The target is a DUF2846 domain-containing protein from Sphingomonadaceae.

Target sequence: MIRSVAAAALLIAVPVSAQDAVPTEAEGKIVIYRGGSVWGAGVACPVRYEGKEVVELGRGKFAEWSVAPGRYILTNKTASVEVNVAAGETRYVRCQIKTGFMSGRADLQIVDRASFEDVQGDLERKDIAAR

Starting antibody Fv, its heavy (HC) and light (LC) chains each numbered sequentially: VH: QVQLQQSGADLVRPGASVKLSCTASGFTFTSRHIHWVKQRPEQGLEWIGRIDLVDGSTKYAPKFQDKATLTADTSSNTAYLQLSSLTSEDTAVYYCGRRPRKGSWGQGTTLTVSS VL: DIVMTQSQKLMSTSVGDRVSITCKASQIVYSELAWYQQKPGQSPKPLIYLASRRVTGVPDRFTGSGSGTDFTLTINNVQSDDLADYFCLQHINNRLTFGAGTKLELK

Here is the predicted structure of the unmutated complex.
């Protein structure tokens, strides 16, 4: 009886299955993008989670990040945004270069699906690893 | 809503060059890419390239790299397709268009290359 | 570089039927896939973008599905006005390639 015996062994003996494991819930997704405006073209948009860079977006790029359901605080040097992702949900984050009283800075904003889809066909995909 | 108006039909001789135009009206700041597509009855649709009307940057399909030149006049929101060293293989309908979400293509320009 | 294959060149149907037109990519195109309709003498008209999103004004009897490499356009309750050529299109990195098309005609 693999389930009965495996229950005792699974508490200890299934680390390999856990390494390949899909989350206990369906994955969500965070789409991060930066529009095609030439304004601020020399300014990078790095996006970090828990101190680790997820992606760096130049002008006209987007990335799709597969994630477990949960709360994600995405940061760069000057901005922070909290993104809550449900199972099977896709959330959208826009990086926008802000200018004016300071040299350009990358801002992060939660936006709706329509905002991304309005520009998606003009953007180039950049790969990132699934979380 | 963006409307794309293409130049009229053209009849040209082999070896010549031609410049087709595509004028956009109703653009928003969110999308300025114009794609060019060739259609022949037996060949289907072929992508030639695209130009960004804001900064003039281009991408070309490898097949058209030495045949086509895309340019733009940002003051008139007009994209141009120049085709060089014309042969009978260049006889086709040429469309300009935007990506699917942004509406329809232009009406097409019929180019006939004939001696 | 990415080849889009529509294995059905011609499909015969009747008004009121459900028809499925398929498209297969030679490489993963995620959901960057659109469907177009073209009638004789007319420009191609977009129906579906991002694999499953209906363009404004397109009847809801047109639905798109699939992701990655295998995509389907489904037409429910076919009308005589739906008789046309149907093309898929991928647009990874602003580069387009098209399927050869599927002609839908009445029996």
């Amino acid at each position: 009886m693999i389930r009965s015996v495996a229950a005792a062994a699974l508490l200890i003996a299934v680390p390999v299955s856990a390494q390949d494991a899909v989350p206990t819930e369906a994955e969500g997704k965070i789409v991060i993008y930066r529009g095609g405006s030439v304004w601020g073209a020399g300014v990078a948009c790095p996006v970090r989670y828990e101190g680790k860079e997820v992606v760096e977006l130049g002008r006209g790029k987007f990335a799709e990040w597969s994630v477990a359901p949960g709360r994600y605080i995405l940061t760069n040097k000057t901005a922070s945004v909290e993104v809550n992702v449900a199972a099977g949900e896709t959330r959208y984050v826009r990086c926008q270069i802000k200018t004016g009283f300071m040299s350009g800075r990358a801002d992060l904003q939660i936006v709706d699906r329509a905002s991304f889809e309005d520009v998606q066909g003009d953007l180039e995909r950049k790969d990132i690893a699934a979380r | 809503q963006v409307q794309l108006q293409q130049s009229g039909a053209d009849l040209v001789r082999p070896g010549a060059s031609v410049k087709l135009s595509c004028t956009a009206s109703g653009f928003t700041f969110t999308s300025r890419h114009i794609h060019w597509v060739k259609q022949r009855p037996e060949q289907g649709l072929e992508w030639i390239g695209r130009i960004d009307l804001v900064d003039g940057s281009t991408k070309y399909a490898p097949k058209f790299q030495d045949k086509a030149t895309l340019t733009a006049d940002t003051s008139s929101n007009t994209a141009y397709l120049q085709l060089s060293s014309l042969t009978s293989e260049d006889t086709a309908v040429y469309y300009c268009g935007r990506r699917p979400r942004k509406g329809s293509w232009g009406q097409g320009t019929t180019l006939t290359v004939s001696s | 570089d990415i080849v889009m294959t529509q294995s059905q060149k011609l499909m015969s149907t009747s008004v009121g039927d459900r028809v499925s037109i398929t498209c297969k990519a030679s490489q993963i195109v995620y959901s960057e896939l659109a469907w177009y309709q073209q009638k004789p003498g007319q420009s191609p008209k977009p129906l579906i973008y991002l694999a499953s999103r209906r363009v404004t004004g397109v009847p809801d009897r047109f639905t798109g599905s699939g992701s990655g490499t295998d995509f389907t356009l489904t037409i429910n309750n076919v009308q005589s006005d739906d008789l046309a050529d149907y093309f898929c299109l991928q647009h990874i990195n602003n580069r387009l390639t098209f399927g050869a098309g599927t002609k839908l005609e009445l029996k």

All structures and outcomes here are computational predictions, and no effect on binding has been measured in an experiment.

## HC Ser31 and LC Tyr30

What happens with arginine in place of both HC Ser31 and LC Tyr30? The calculation strongly disfavors the pair. The serine hydrogen-bonds to target Asp122 and the tyrosine rests against target Arg125, but the candidate cannot be placed reliably. Repulsion from Arg125 may contribute, though neither swap is tested alone.

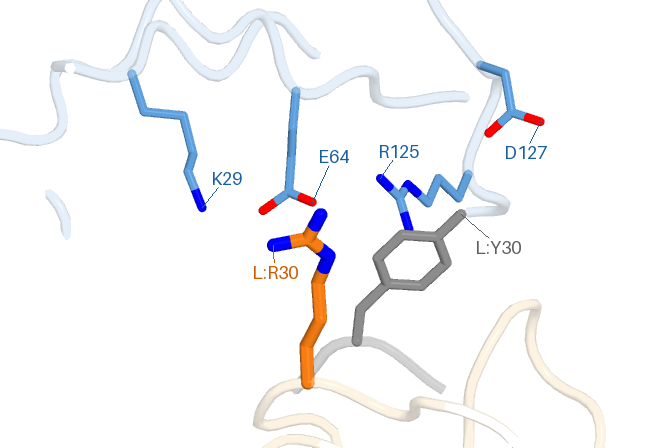
Arginine in place of LC Tyr30 near target Arg125 and Asp127, with the old side chain gray, the new orange and the target's residues blue. Only one of the repeated predictions is pictured each time, with dashes for its possible hydrogen bonds; the text goes by what most predictions agree on, which may be fewer bonds.

## LC Asn94

How about lysine in place of LC Asn94? This is predicted to be highly deleterious. Asparagine hydrogen-bonds to the backbone of target Gly121, which a long, charged side chain may reach less well. No dependable complex emerges.

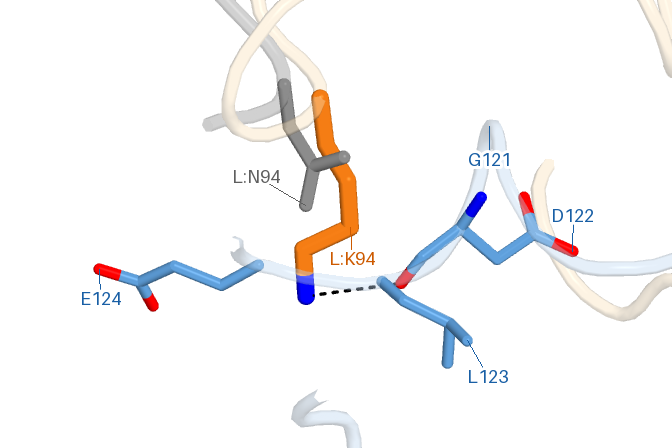
Lysine in place of LC Asn94, with target Gly121 to Glu124.

## HC His33 and LC His91

Suppose we put tyrosine in place of HC His33 and phenylalanine in place of LC His91? The candidate is heavily disfavored by the calculation, and its position is uncertain. Both CDR histidines give way to larger rings: HC His33 hydrogen-bonds to target Asp122, while LC His91 only grazes target Gln120 and Gly121.

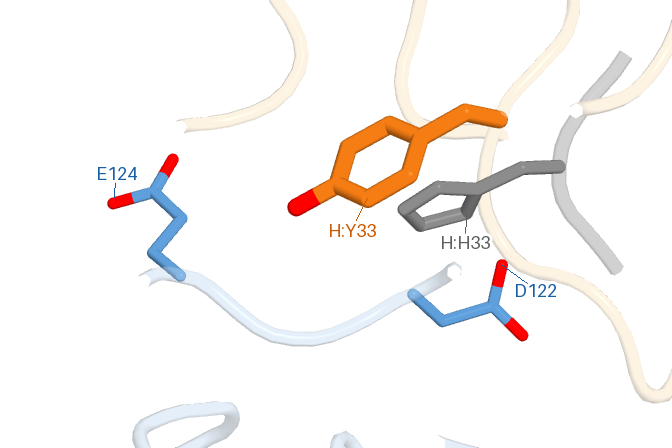
Tyrosine in place of HC His33, with target Asp122 and Glu124.

## LC Glu32

What does glycine in place of LC Glu32 do? The predicted effect is severely deleterious. Glutamate forms a salt bridge with target Arg125 and a hydrogen bond with target Gln120. Glycine has no side chain for either, and the model finds no convincing fit.

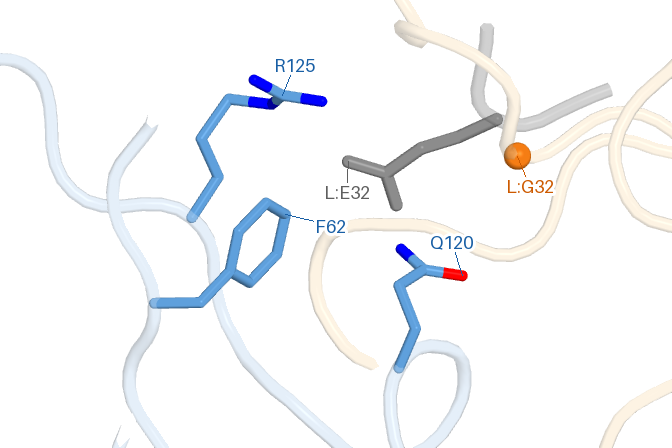
Glycine in place of LC Glu32, overlaid on the parent's pose, with target Gln120 and Arg125.

## HC His33 and LC Tyr49

Now take tyrosine in place of HC His33 and leucine in place of LC Tyr49: what follows? The calculation disfavors this sharply. The old residues hydrogen-bond to target Asp122 and Glu117, respectively; the new contacts cannot be established. HC Tyr33 recurs from an earlier candidate, which makes it a suspect without isolating it.

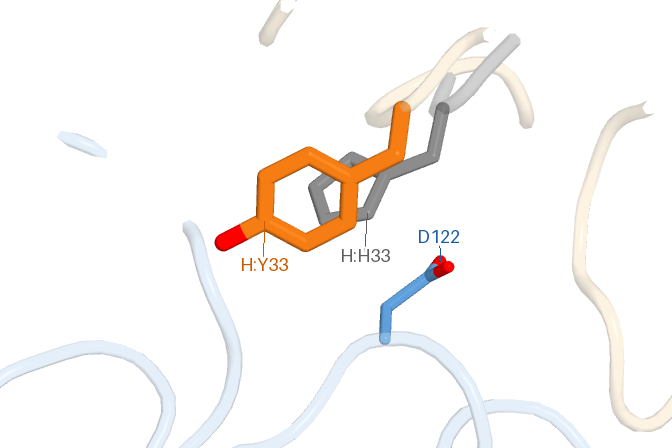
Tyrosine in place of HC His33, overlaid on the parent's pose, with target Asp122.

## LC Glu32 again

And phenylalanine in place of LC Glu32? It is predicted to be strongly deleterious, with no trustworthy complex. Since both a bulky ring and glycine fare badly, the missing carboxylate opposite target Arg125 is the likely cause.

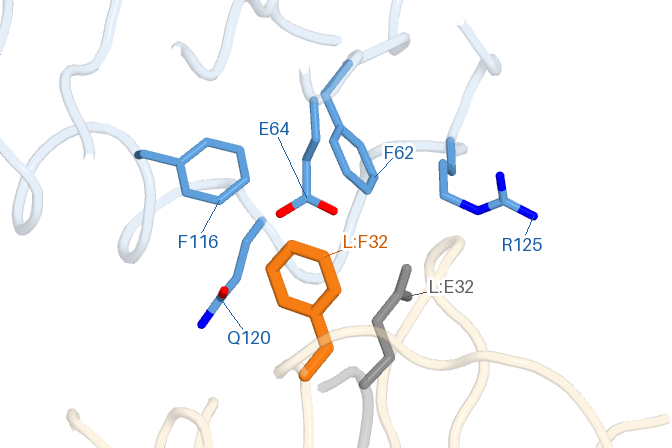
Phenylalanine in place of LC Glu32, with target Phe62, Gln120 and Arg125.

## HC Arg32 and HC Lys102

What comes of tyrosine in place of HC Arg32 and histidine in place of HC Lys102? Together they are predicted to be beneficial, and both enter the parent sequence, the design that later swaps build on.

In CDR-H1, arginine only brushes target Asp122, whereas tyrosine lies against target Gly36 and Asp122 and adds hydrogen bonding involving the backbone. In CDR-H3, histidine trades lysine's salt bridge with target Asp118 for hydrogen bonds to its side chain and backbone. HC Thr30 and HC Val54 also gain contacts. Closer fit may outweigh the lost charges, but the credit cannot be divided.

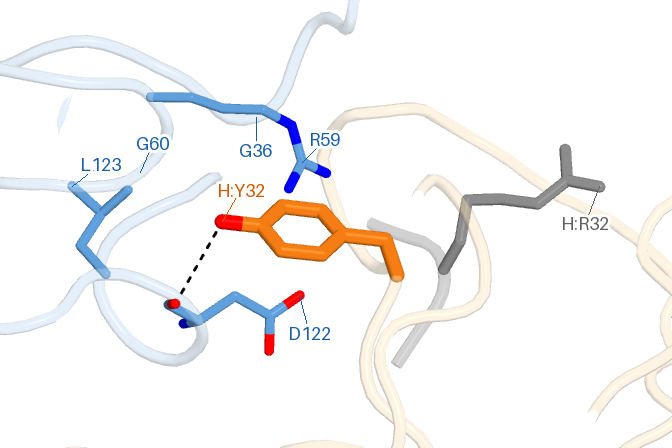
Tyrosine in place of HC Arg32, with target Gly36 and Asp122.

## LC Asn94 again

How does glycine in place of LC Asn94 fare? The calculation disfavors it. Asparagine now merely skims target Gly121 to Glu124, and glycine keeps no lasting contact, although hydrogen bonds appear elsewhere. Perhaps even light contact matters, or glycine loosens CDR-L3.

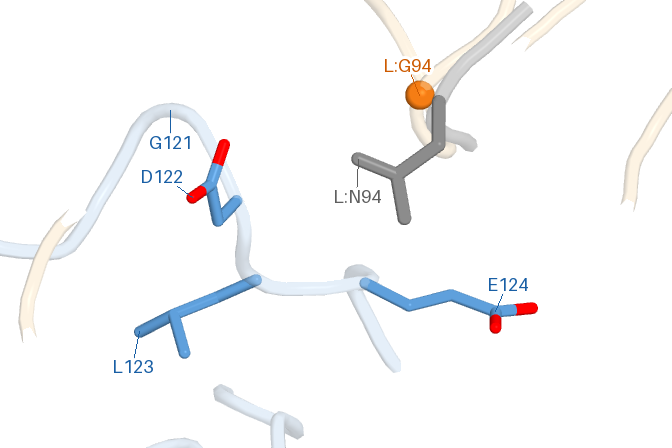
Glycine in place of LC Asn94, with target Gly121 to Glu124.

## LC Tyr49

What is the effect of phenylalanine in place of LC Tyr49? This framework swap is favored by the calculation and joins the parent sequence. Tyrosine has by now lost its hydrogen bond to target Glu117, so its hydroxyl may be dispensable. Phenylalanine settles against that glutamate, and LC Asn94 gains a hydrogen bond to the backbone of target Asp122.

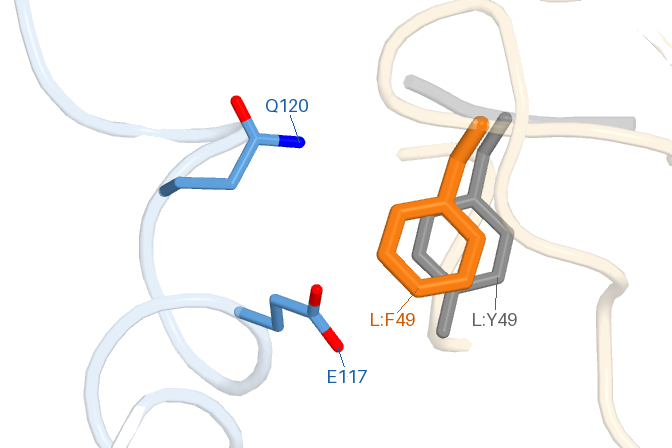
Phenylalanine in place of LC Tyr49, with target Glu117 and Gln120.

## HC His102 and LC Arg53

What about tyrosine in place of HC His102 with aspartate in place of LC Arg53? The combination is predicted to be deleterious. Tyrosine keeps the hydrogen bond to the backbone of target Asp118. In CDR-L2, arginine pairs with target Glu117 but sits near target Arg113; aspartate pairs with Arg113 but sits near Glu117. One repulsion seems to replace another, and LC Leu50 loses touch with Glu117. Either swap could be responsible.

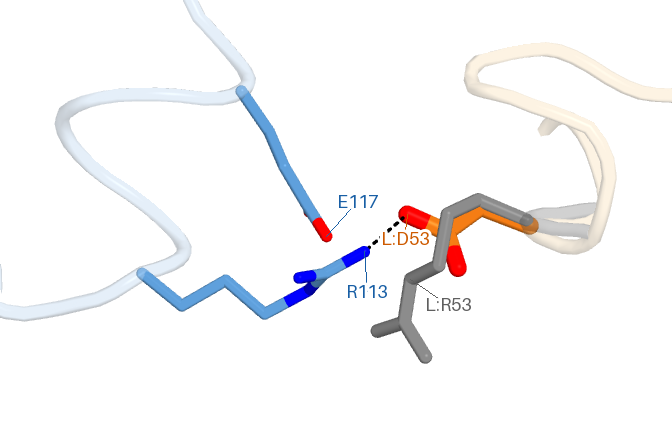
Aspartate in place of LC Arg53, with target Arg113 and Glu117.

## HC Asp55

Where does alanine in place of HC Asp55 lead? To a candidate the calculation disfavors. The CDR-H2 salt bridge with target Arg59 disappears, alanine finds no partner, and the antibody sits differently. That charge pair probably helps fix its orientation.

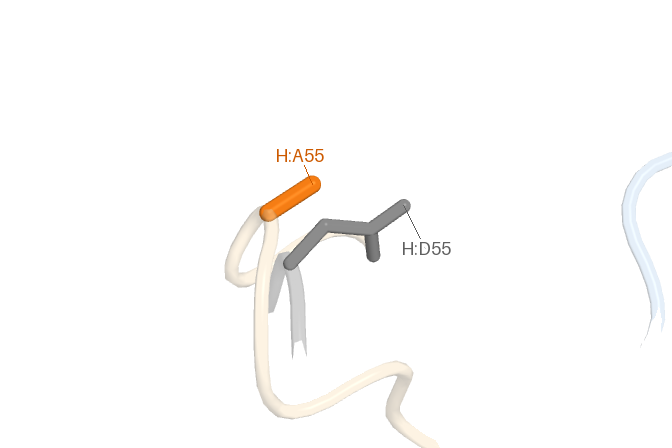
Alanine in place of HC Asp55, with the old binder overlaid on the new pose and no target residue near enough to draw.

## HC Tyr32 and HC Asp55

What if we put threonine in place of HC Tyr32 and tryptophan in place of HC Asp55? A large deleterious effect is predicted, and the binding mode is unresolved. The candidate gives up both the ring against target Gly36 and Asp122 and the charge facing target Arg59, so the losses may compound.

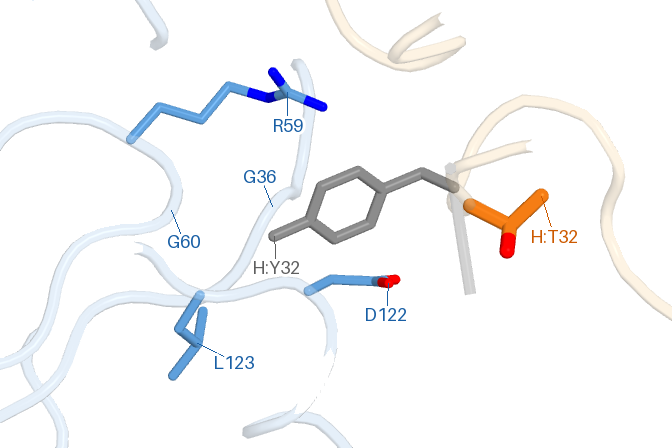
Threonine in place of HC Tyr32, overlaid on the parent's pose, with target Gly36 and Asp122.

## LC Tyr30

What changes with phenylalanine in place of LC Tyr30? The swap is predicted to be about neutral and is not kept. Either ring leans on target Arg125, suggesting that the hydroxyl matters little, although HC Tyr32 loses some contact with target Asp122.

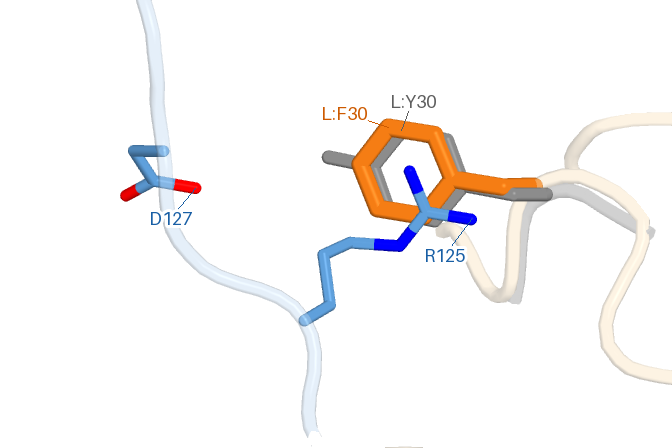
Phenylalanine in place of LC Tyr30, with target Arg125 and Asp127.

## HC Arg99

How does serine in place of HC Arg99 turn out? It is predicted to be beneficial and passes into the parent sequence. Arginine forms a salt bridge with target Asp122, hydrogen-bonds to the backbone of target Asp118 and touches target Val119 and Gly121. Serine keeps only Gly121, while HC Thr30 gains contact with Asp118. The contacts alone do not explain the gain; a smaller residue may relieve crowding in CDR-H3.

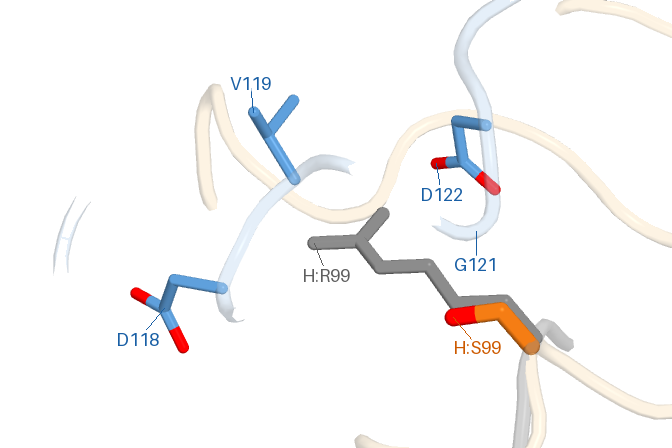
Serine in place of HC Arg99, with target Asp118, Val119, Gly121 and Asp122.

## LC Glu32 in the current parent

What does phenylalanine in place of LC Glu32 do in this background? Again the calculation strongly disfavors it. This time the ring is seen against target Phe62, Gln120 and Arg125, and LC Tyr30 gains a hydrogen bond to Arg125. These contacts apparently cannot replace glutamate's salt bridge.

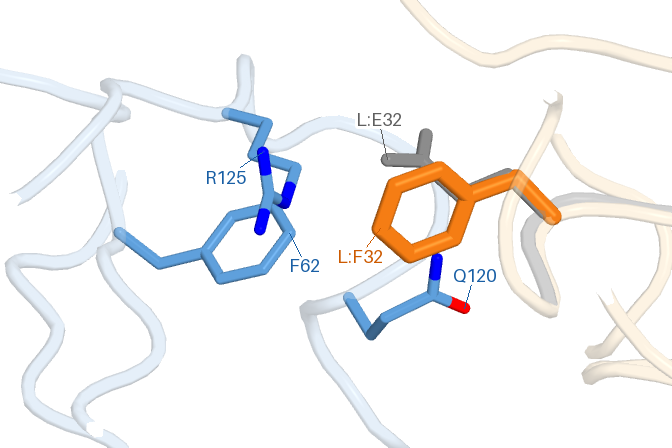
Phenylalanine in place of LC Glu32, with target Phe62, Gln120 and Arg125.

## HC Pro100 and LC His91

And serine in place of HC Pro100 with phenylalanine in place of LC His91? Together they are predicted to be deleterious. Neither proline nor serine holds the target, while phenylalanine turns histidine's glancing contact with target Gly121 into a firmer one. LC Asn93 gains a hydrogen bond, but HC Ser99, HC His102 and LC Phe49 all lose contacts. Either a looser CDR-H3 or the larger ring might shift the fit.

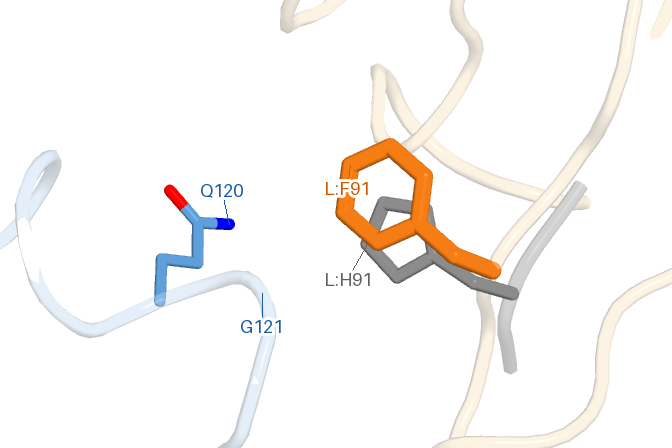
Phenylalanine in place of LC His91, with target Gln120 and Gly121.

## What the target asks of a binder

The best design carries HC Tyr32, HC Ser99, HC His102 and LC Phe49. The calculation favors it far above the start and models its interface with confidence.

Its sequence: VH: QVQLQQSGADLVRPGASVKLSCTASGFTFTSYHIHWVKQRPEQGLEWIGRIDLVDGSTKYAPKFQDKATLTADTSSNTAYLQLSSLTSEDTAVYYCGRSPRHGSWGQGTTLTVSS VL: DIVMTQSQKLMSTSVGDRVSITCKASQIVYSELAWYQQKPGQSPKPLIFLASRRVTGVPDRFTGSGSGTDFTLTINNVQSDDLADYFCLQHINNRLTFGAGTKLELK

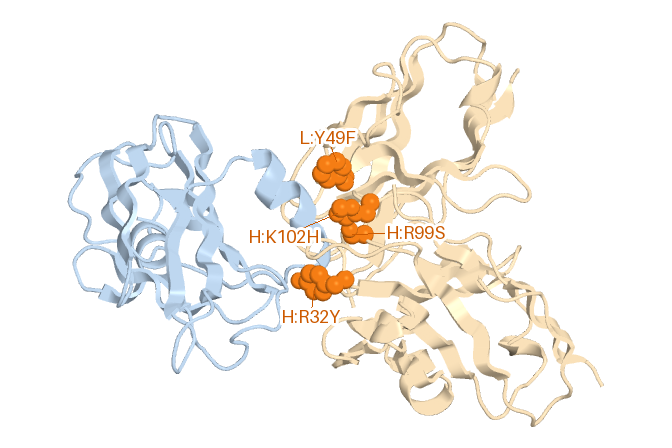
The final complex, with the target pale blue, the binder pale orange and the changed side chains as orange spheres.

The predictions favor acidic side chains opposite the target's arginines: LC Glu32 at Arg125, and HC Asp55, alongside HC Asp52, at Arg59. The modeled interface also pairs HC Lys59, HC Arg101 and LC Arg53 with target Glu124, Asp118 and Glu117, respectively.

Along the target's stretch from Glu117 to Asp122, they favor close fit and hydrogen bonding over the greatest possible positive charge: HC Tyr32 and HC His102 as a pair, HC His33 retained, a small serine at HC 99, phenylalanine at LC 49 and asparagine at LC 94. Either tyrosine or phenylalanine suits LC 30, against target Arg125.

They argue against removing the acids at LC 32 and HC 55, and against lysine or glycine at LC 94. Tyrosine at HC 33, phenylalanine at LC 91 and aspartate at LC 53 also look unpromising, though each is tested only alongside another swap.